# Reading a nanobody interface on a bacterial monooxygenase

The surface this nanobody covers has two parts: a helical stretch with charged residues around a hydrophobic patch, and a neighboring β-strand with backbone available for pairing. It belongs to an antibiotic biosynthesis monooxygenase family protein from Bradyrhizobium.

Target sequence, possibly a single domain: MFLRLYWSRLQPGAWEAVHDLYRRDFSRTNVPGRLGRWVTQDTNDPDCIITVTLWEDQAAIQAWESSEQYARSIVAIRPHLLGSQTVSLCEVKLEYPSGLLQALQQAAERFPLSPA

Starting nanobody: DVQLVESGGGLVQAGGSLGLSCAASGTISSYNLMGWYRQAPGKQREMVATSFNNGVILYADSAKGRFTISRDNAKNTVYLQMNSLKPEDTAVYYCNYFVLGYNEEADDYWGQGTQVTVSS

Modelled complex:
Amino acid sequence: MFLRLYWSRLQPGAWEAVHDLYRRDFSRTNVPGRLGRWVTQDTNDPDCIITVTLWEDQAAIQAWESSEQYARSIVAIRPHLLGSQTVSLCEVKLEYPSGLLQALQQAAERFPLSPA
Amino acid sequence: DVQLVESGGGLVQAGGSLGLSCAASGTISSYNLMGWYRQAPGKQREMVATSFNNGVILYADSAKGRFTISRDNAKNTVYLQMNSLKPEDTAVYYCNYFVLGYNEEADDYWGQGTQVTVSS
């Protein structure tokens, strides 16, 4: 299983607009092989937003990054960004407690990440 | 580093046509977006059309049916054919190159812009 970390910095005061984009457009999309999504704000830097996604495999990430949905999300968020963005792709090598990621996968299958 | 060379633009009568091109050179990512944005006086810059080098294309609603973006991946060049031009299409048109890379900063480069003027 893989974590994808999207590191971004916002224009000052842009959080409300970006939050609305994530809540409405991004989090409502059911993406094959994506098991979870967390949009996080750095506690020491309110303009630093790190989006963490959990994925079954790299093929699912590549399919997402080649999709129209990904293209639309990039175009939508860019006006609110200030300078640098990066992506880190991490393979999960150790987990505690054992079976945690399997439990999250089972939960995602019971409760799809569709909007309410 | 990426360099963008824009060409095209100019003055055209309403209902006319105009073509723009933008060639990217330098260190080119195998996965990138290239496209066109425009800015009219007193307005915010807006997307017109964007093309991924994987074949995905996006159009603004104002461009659909009149404008066509196309791409030559071998030349890293993007083209915008603008037909049925209206006075409201008058703006400075900017070429954009964008990549969100792994373990490196995003590449975001803009052309210097070219004026498109549509007279009634």
């Amino acid at each position: 299983m893989f974590l994808r970390l999207y590191w971004s910095r916002l224009q000052p005061g842009a959080w409300e607009a970006v939050h609305d984009l994530y809540r409405r457009d991004f989090s409502r999309t059911n993406v094959p092989g994506r098991l979870g999504r967390w949009v996080t704000q750095d506690t020491n830097d309110p303009d630093c937003i790190i989006t963490v996604t959990l994925w079954e495999d790299q093929a699912a990430i590549q399919a997402w990054e080649s999709s129209e949905q990904y293209a639309r999300s990039i175009v939508a968020i860019r006006p609110h960004l200030l300078g640098s963005q990066t992506v880190s792709l991490c393979e999960v090598k150790l987990e505690y407690p054992s079976g945690l990621l399997q439990a999250l996968q089972q939960a995602a299958e019971r409760f799809p990440l569709s909007p309410a | 580093d990426v360099q963008l060379v824009e060409s095209g633009g100019g003055l055209v009568q309403a209902g006319g046509s105009l073509g723009l091109s933008c060639a990217a050179s330098g260190t080119i990512s195998s996965y990138n977006l290239m496209g066109w944005y425009r800015q009219a006086p007193g307005k915010q810059r807006e997307m017109v059309a964007t093309s991924f080098n994987n074949g995905v294309i996006l159009y603004a609603d104002s461009a659909k049916g009149r404008f066509t973006i196309s791409r030559d991946n071998a030349k890293n060049t993007v083209y915008l054919q603008m037909n049925s031009l209206k006075p409201e299409d008058t703006a400075v048109y900017y070429c954009n190159y964008f990549v969100l890379g792994y373990n490196e900063e995003a590449d975001d480069y803009w052309g210097q812009g070219t004026q498109v003027t549509v007279s009634s």

Numbering is sequential along each chain, not by an antibody scheme. All structures and binding outcomes here are computer predictions, not measurements.

At the start, the nanobody's CDR2 lies against target helical residues E68 to R72. Its CDR3 runs along target Q85 to L89, and its Y37, N96 and D108 converge on target R78. Every swap is in the nanobody, and each mutant is compared with its parent, the best design so far.

## 1. Y31F and F98V

Together, Y31F and F98V are predicted to be harmless, ranking about level with the parent, which stays. In CDR1, F31 gives up tyrosine's hydrogen bond to the target's E65 backbone and rests against E65 and Y70. In CDR3, the smaller V98 still meets target R78 but no longer reaches I74 or Q85. New contacts from the nanobody's Y102 to target R4 and S88 may offset these losses.

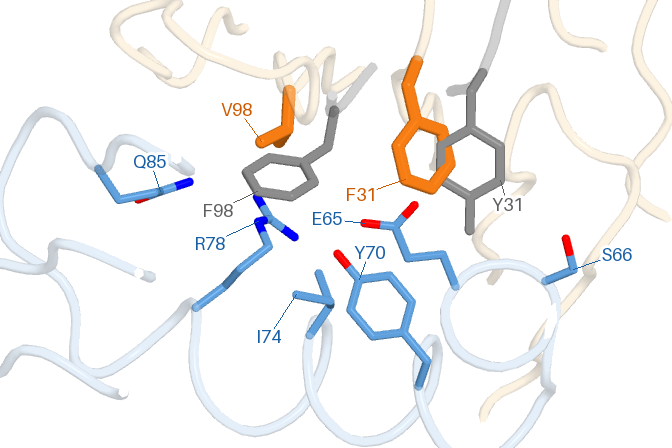
F98V and Y31F near E65, Y70, I74, R78 and Q85, with old side chains gray, new ones orange and target residues blue. Only one of the repeated predictions is pictured each time, with dashes for its possible hydrogen bonds; the text counts only contacts that most of the models share.

## 2. L58I and F98Y

The mutant with L58I and F98Y outperforms its parent in silico and replaces it. I58, in CDR2, keeps contact with target A71 and R72 but lets go of E68. Y98 preserves the ring against target I74 and R78 and adds a hydrogen bond to Q85. That bond is a plausible source of the gain, though neither swap is tested alone.

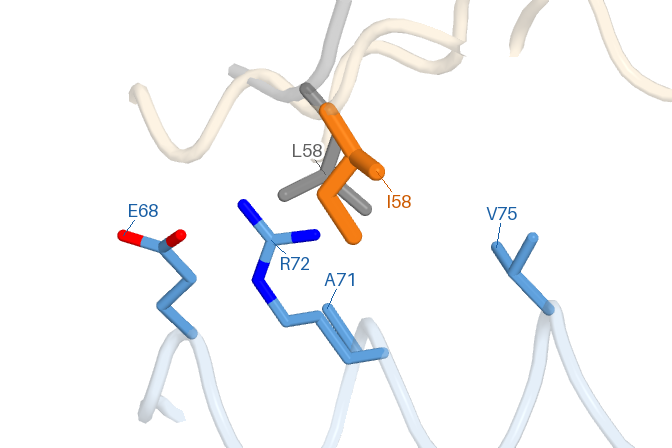
L58I beside target E68, A71, R72 and V75.

## 3. I58R and Y98R

With I58R and Y98R, the design ranks far lower, and no reliable complex emerges. The parent's I58 sits by target R72 and its Y98 by R78. Each swap therefore brings a positive charge toward another, so repulsion is a reasonable inference.

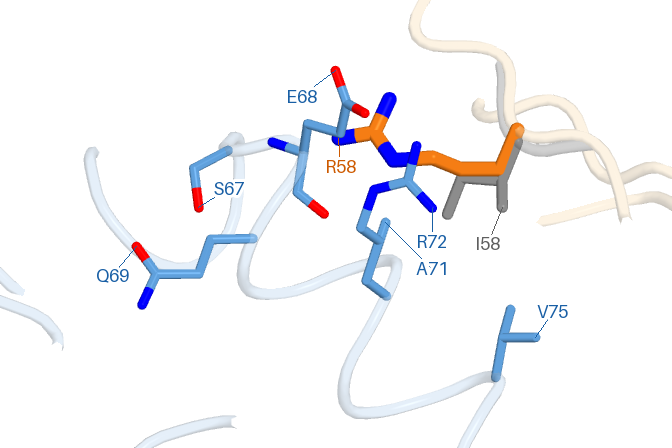
I58R laid onto the parent's pose, near target E68, A71, R72 and V75.

## 4. Y102W and A106Q

Y102W with A106Q is computed to be unfavorable. W102 keeps a hydrogen bond to target E65 and reaches I61 and Q62, but leaves V87. Q106 holds its backbone bond to target Q85 and extends to V87. Meanwhile the nanobody's L100 loses target Y6, Q85 and V87, suggesting that the larger side chains displace a useful neighbor.

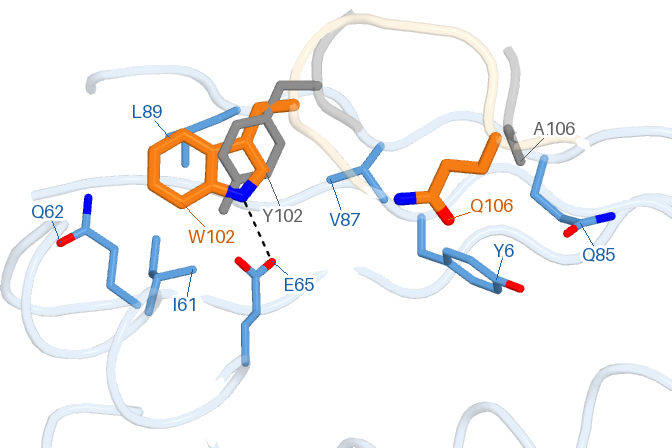
Y102W and A106Q among target Y6, I61, Q62, E65, Q85, V87 and L89.

## 5. E104G and E105L

Combining the CDR3 swaps E104G and E105L gives a mutant predicted to bind worse. E104 only grazes the target, whereas G104 makes a backbone hydrogen bond to T86. L105 stays against target S84 but loses glutamate's hydrogen bond to it and the contact with T86. Glycine's flexibility may make the loop costlier to order, but the contacts do not settle the cause.

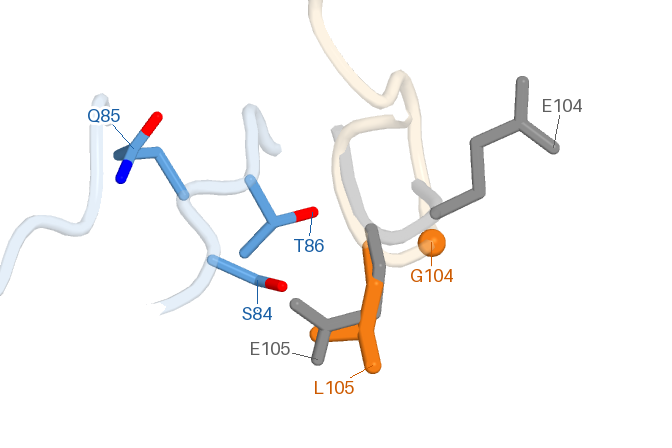
E105L and E104G beside target S84, Q85 and T86.

## 6. N96V, Y98P and N103S

The triple mutant N96V, Y98P, N103S underperforms badly in silico, and its placement is uncertain. Valine cannot reproduce N96's hydrogen bond to target R78. Proline removes the ring that meets target I74 and R78, and may distort the nanobody's strand. N103 binds target V87 through its backbone, which serine could in principle also do.

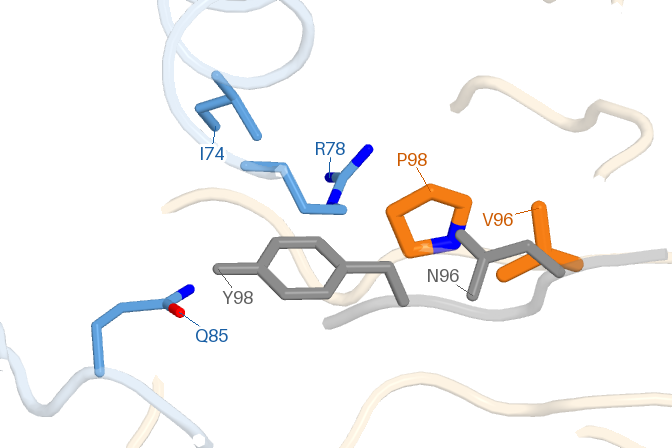
Y98P and N96V near target I74, R78 and Q85.

## 7. Y31F and Y102N

Y31F paired with Y102N is predicted to be very harmful, leaving no dependable pose. In the parent, Y31 hydrogen-bonds to the target backbone at E65 and S66, while Y102 bonds to E65 and covers V87 and L89. Y31F was tolerated in mutant 1, so suspicion falls on asparagine, probably too short and polar to bridge helix and strand.

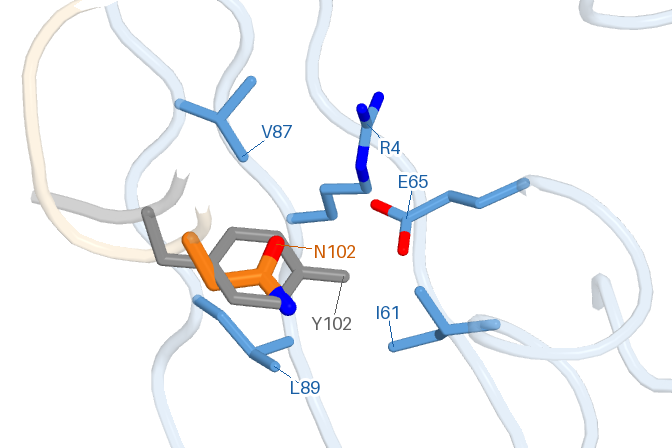
Y102N near target R4, I61, E65, V87 and L89.

## 8. L33R, I58V and L100F

L33R, I58V and L100F together rank far below the parent, and the model cannot place the mutant with confidence. Arginine introduces charge where CDR1's L33 brushes the target's hydrophobic I74. Valine shortens the side chain against target A71 and R72, while phenylalanine may crowd L100's niche by target Y6 and V87. Any of these could be responsible.

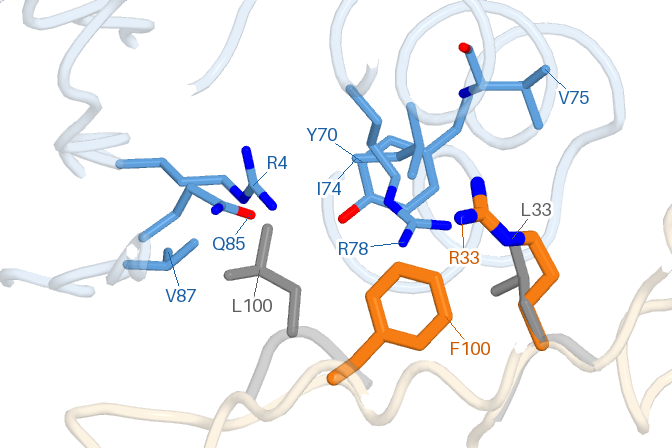
L100F and L33R laid onto the parent's pose, near target R4, Y70, I74, R78, Q85 and V87.

## 9. N54L and D108S

For N54L with D108S, predicted binding is much worse, and no convincing complex forms. Leucine cannot make N54's hydrogen bond from CDR2 to the target's S66 backbone. Serine cannot make D108's salt bridge to target R78. The mutant probably loses anchors at both ends of the helical patch.

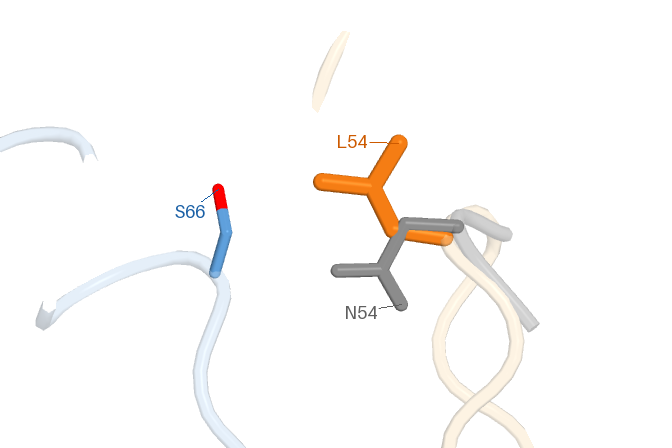
N54L beside target S66.

## 10. Y102N and A106I

Y102N, now accompanied by A106I, is computed to be strongly unfavorable. There is no trustworthy pose to inspect. The ring linking target E65 to V87 and L89 is again gone, and a branched side chain replaces alanine beside target Q85. Sharing Y102N with mutant 7 strengthens the case for that ring, without clearing isoleucine.

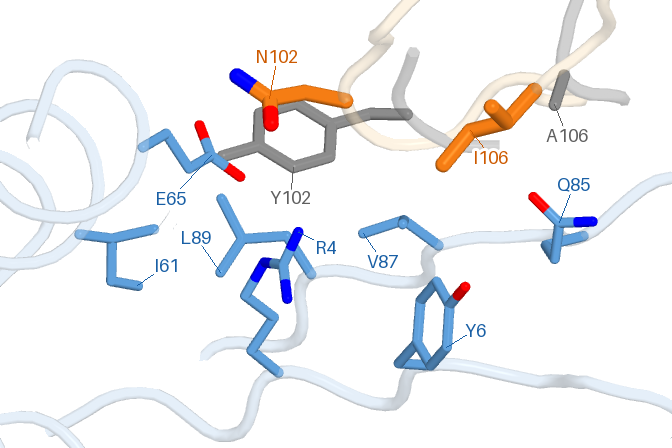
A106I and Y102N near target Y6, E65, Q85, V87 and L89.

## 11. T50G and A106P

The T50G, A106P mutant underperforms in silico. Glycine removes a CDR2 contact with target V75. Proline has no amide hydrogen to donate, and the backbone pairing with target Q85 gives way to a bond with S84. The nanobody's N54, Y98 and L100 also lose target S66, I74 and Y6 respectively, suggesting a wider loosening.

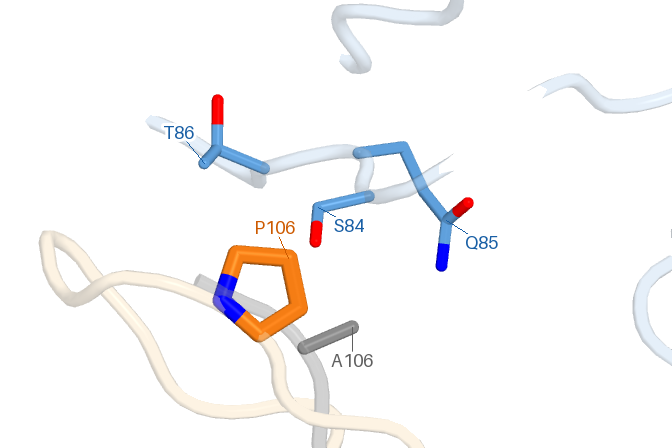
A106P beside target S84, Q85 and T86.

## 12. Y31R, F52Y and V56I

Y31R, F52Y and V56I yield a mutant that ranks far higher and becomes the parent. R31 trades hydrogen bonds to the target backbone for a salt bridge with E65. Y52 shifts from target A71 toward S66 and hydrogen-bonds to the E65 backbone. I56 touches target S67 as well as E68. This closer match to the helical surface seems to outweigh L100's loss of target Y6, Q85 and V87, though the credit cannot be divided.

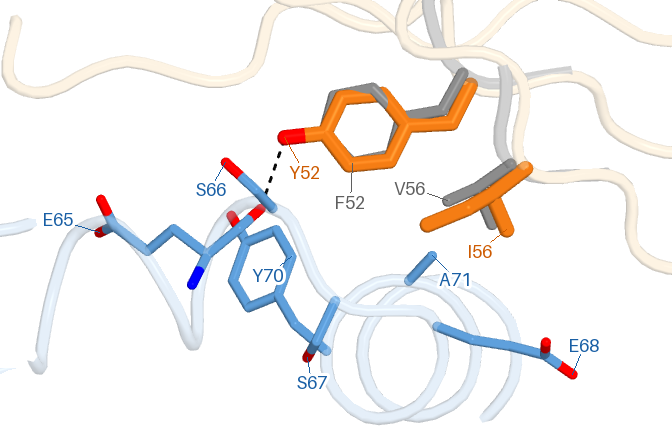
V56I and F52Y along target E65, S66, S67, E68, Y70 and A71.

## 13. T50D, Y52H and Y98E

Introducing T50D, Y52H and Y98E is predicted to be severely harmful, with the binding pose left unresolved. Acids replace the side chains touching target V75 and I74, and histidine may fall short of Y52's bond to the E65 backbone. Although target R78 is close, burying charge on this hydrophobic patch probably costs more than it returns.

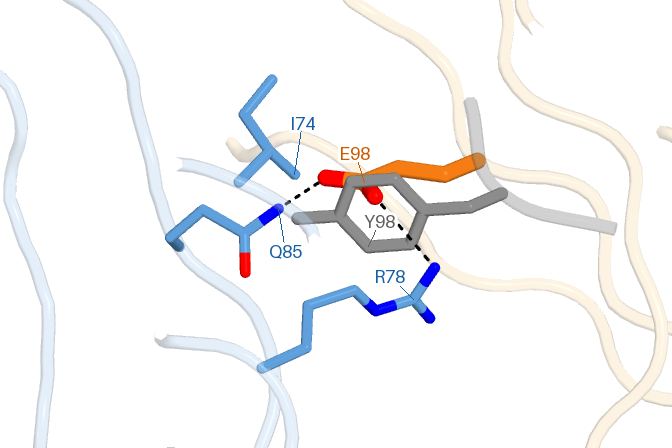
Y98E near target I74, R78 and Q85.

## 14. L33F and A106S

L33F plus A106S is predicted to be helpful, and both swaps carry forward. Where L33 only skims target I74 and V75, F33 settles against Y70, A71 and I74, apparently filling spare room. S106 retains the backbone pairing with target Q85 and adds a side-chain bond to that backbone, though the bond to S84 goes. Nearby, the nanobody's Y52 moves from target S66 to Y70, I58 gains V75, and L100 regains Y6.

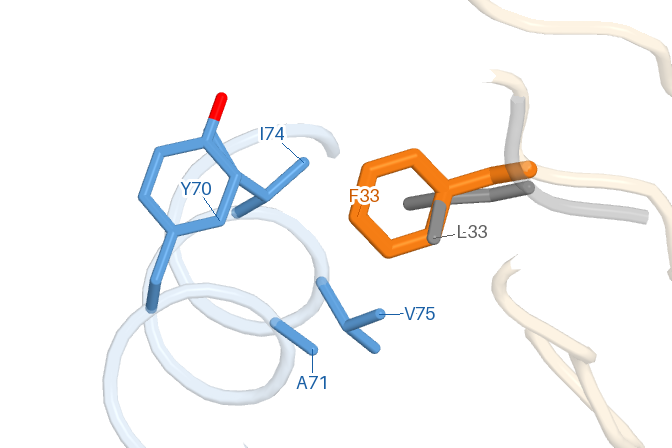
L33F beside target Y70, A71, I74 and V75.

## 15. N53S and E105P

With N53S and E105P, the mutant is predicted to bind better and takes over as parent. Position 53, in CDR2, has no lasting target contact with either residue. P105 gives up the hydrogen bond to target S84 and makes only glancing contact, while the nanobody's G101 and E104 lose backbone bonds to target V87 and T86. The contacts do not explain the gain, although proline may stiffen the loop usefully.

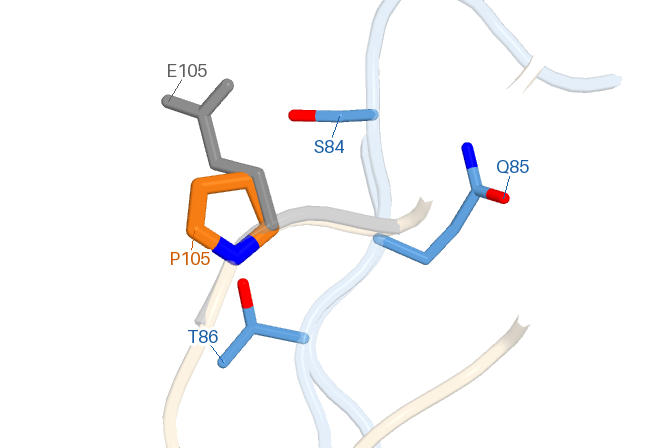
E105P beside target S84, Q85 and T86.

## 16. F33V and N103K

F33V with N103K ranks much lower and has no credible docked structure. Valine is probably too small to span target Y70, A71 and I74 as F33 does. Lysine could keep N103's backbone bond to target V87, but adds a long, charged side chain beside the strand.

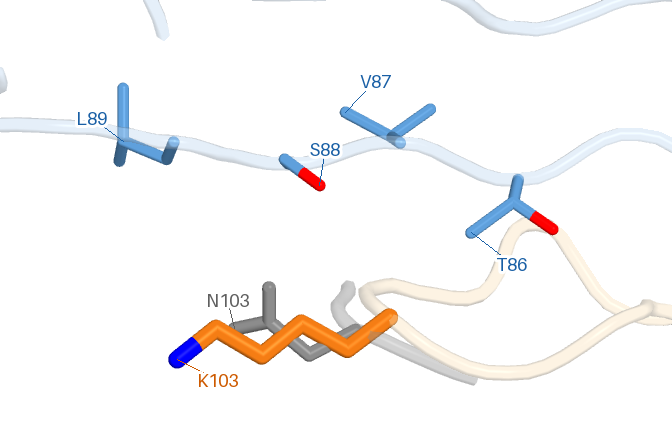
N103K near target T86, V87, S88 and L89.

## 17. N103F and D108Y

The pair N103F and D108Y is computed to be highly unfavorable. F103 keeps the backbone bond to target V87 and adds contact with S88 and L89. Y108 lies against target R78 and bonds to the G83 backbone, but the salt bridge is gone. As in mutant 9, losing that charge pair is a likely cost, which added contacts apparently cannot repay.

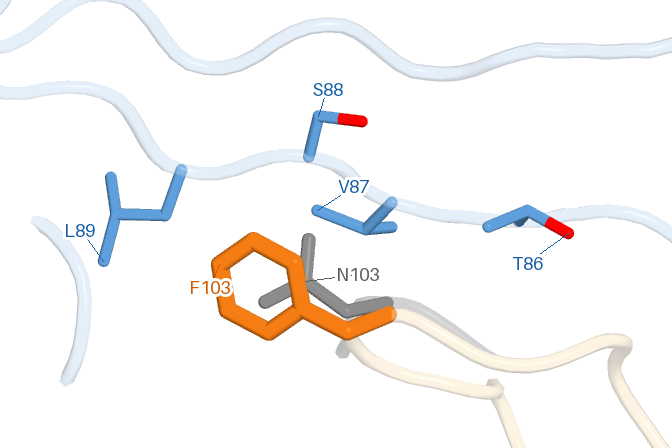
N103F along target T86, V87, S88 and L89.

## The resulting design

Mutant 15 is the best overall and is predicted to bind far better than the start. It carries Y31R, L33F, F52Y, N53S, V56I, L58I, F98Y, E105P and A106S.

Final nanobody: DVQLVESGGGLVQAGGSLGLSCAASGTISSRNFMGWYRQAPGKQREMVATSYSNGIIIYADSAKGRFTISRDNAKNTVYLQMNSLKPEDTAVYYCNYYVLGYNEPSDDYWGQGTQVTVSS

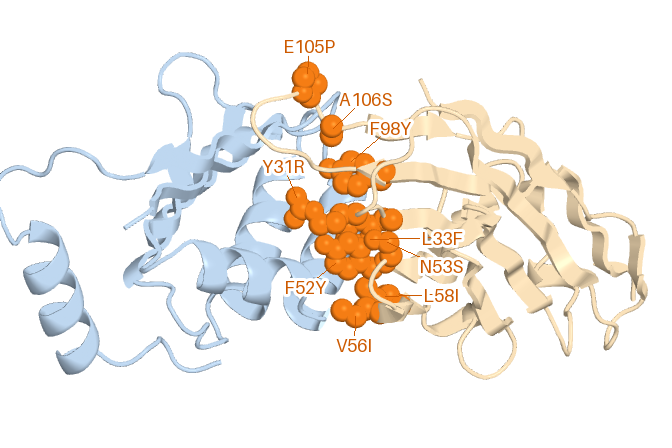
The final complex, with the target pale blue, the nanobody pale orange and side chains that differ from the start as orange spheres.

## What this target wants

Since the swaps always come in groups, preferences at single positions are inferences. Around target E65 to E68, the predictions favor a positive charge at nanobody position 31, hydrogen-bond donors such as Y52 and N54, and the aliphatic I56. The hydrophobic patch from target Y70 to V75 suits uncharged cover from F33, M47, T50, I58 and Y98. Target R78 is best met by the acidic D108, supported by Y37 and N96.

Along the target's strand, the predictions favor backbone pairing from N103 to V87 and from a small residue at 106, ideally serine, to Q85. L100 supplies hydrophobic contact, and Y102 links the strand to target E65.

They argue against charge at nanobody positions 33, 50, 58 and 98, against losing the acid at 108 or the tyrosine at 102, and against bulk or proline at 106. Every mutant that replaces N103 also ranks far lower. Proline appears welcome at 105, where the loop only skims the target.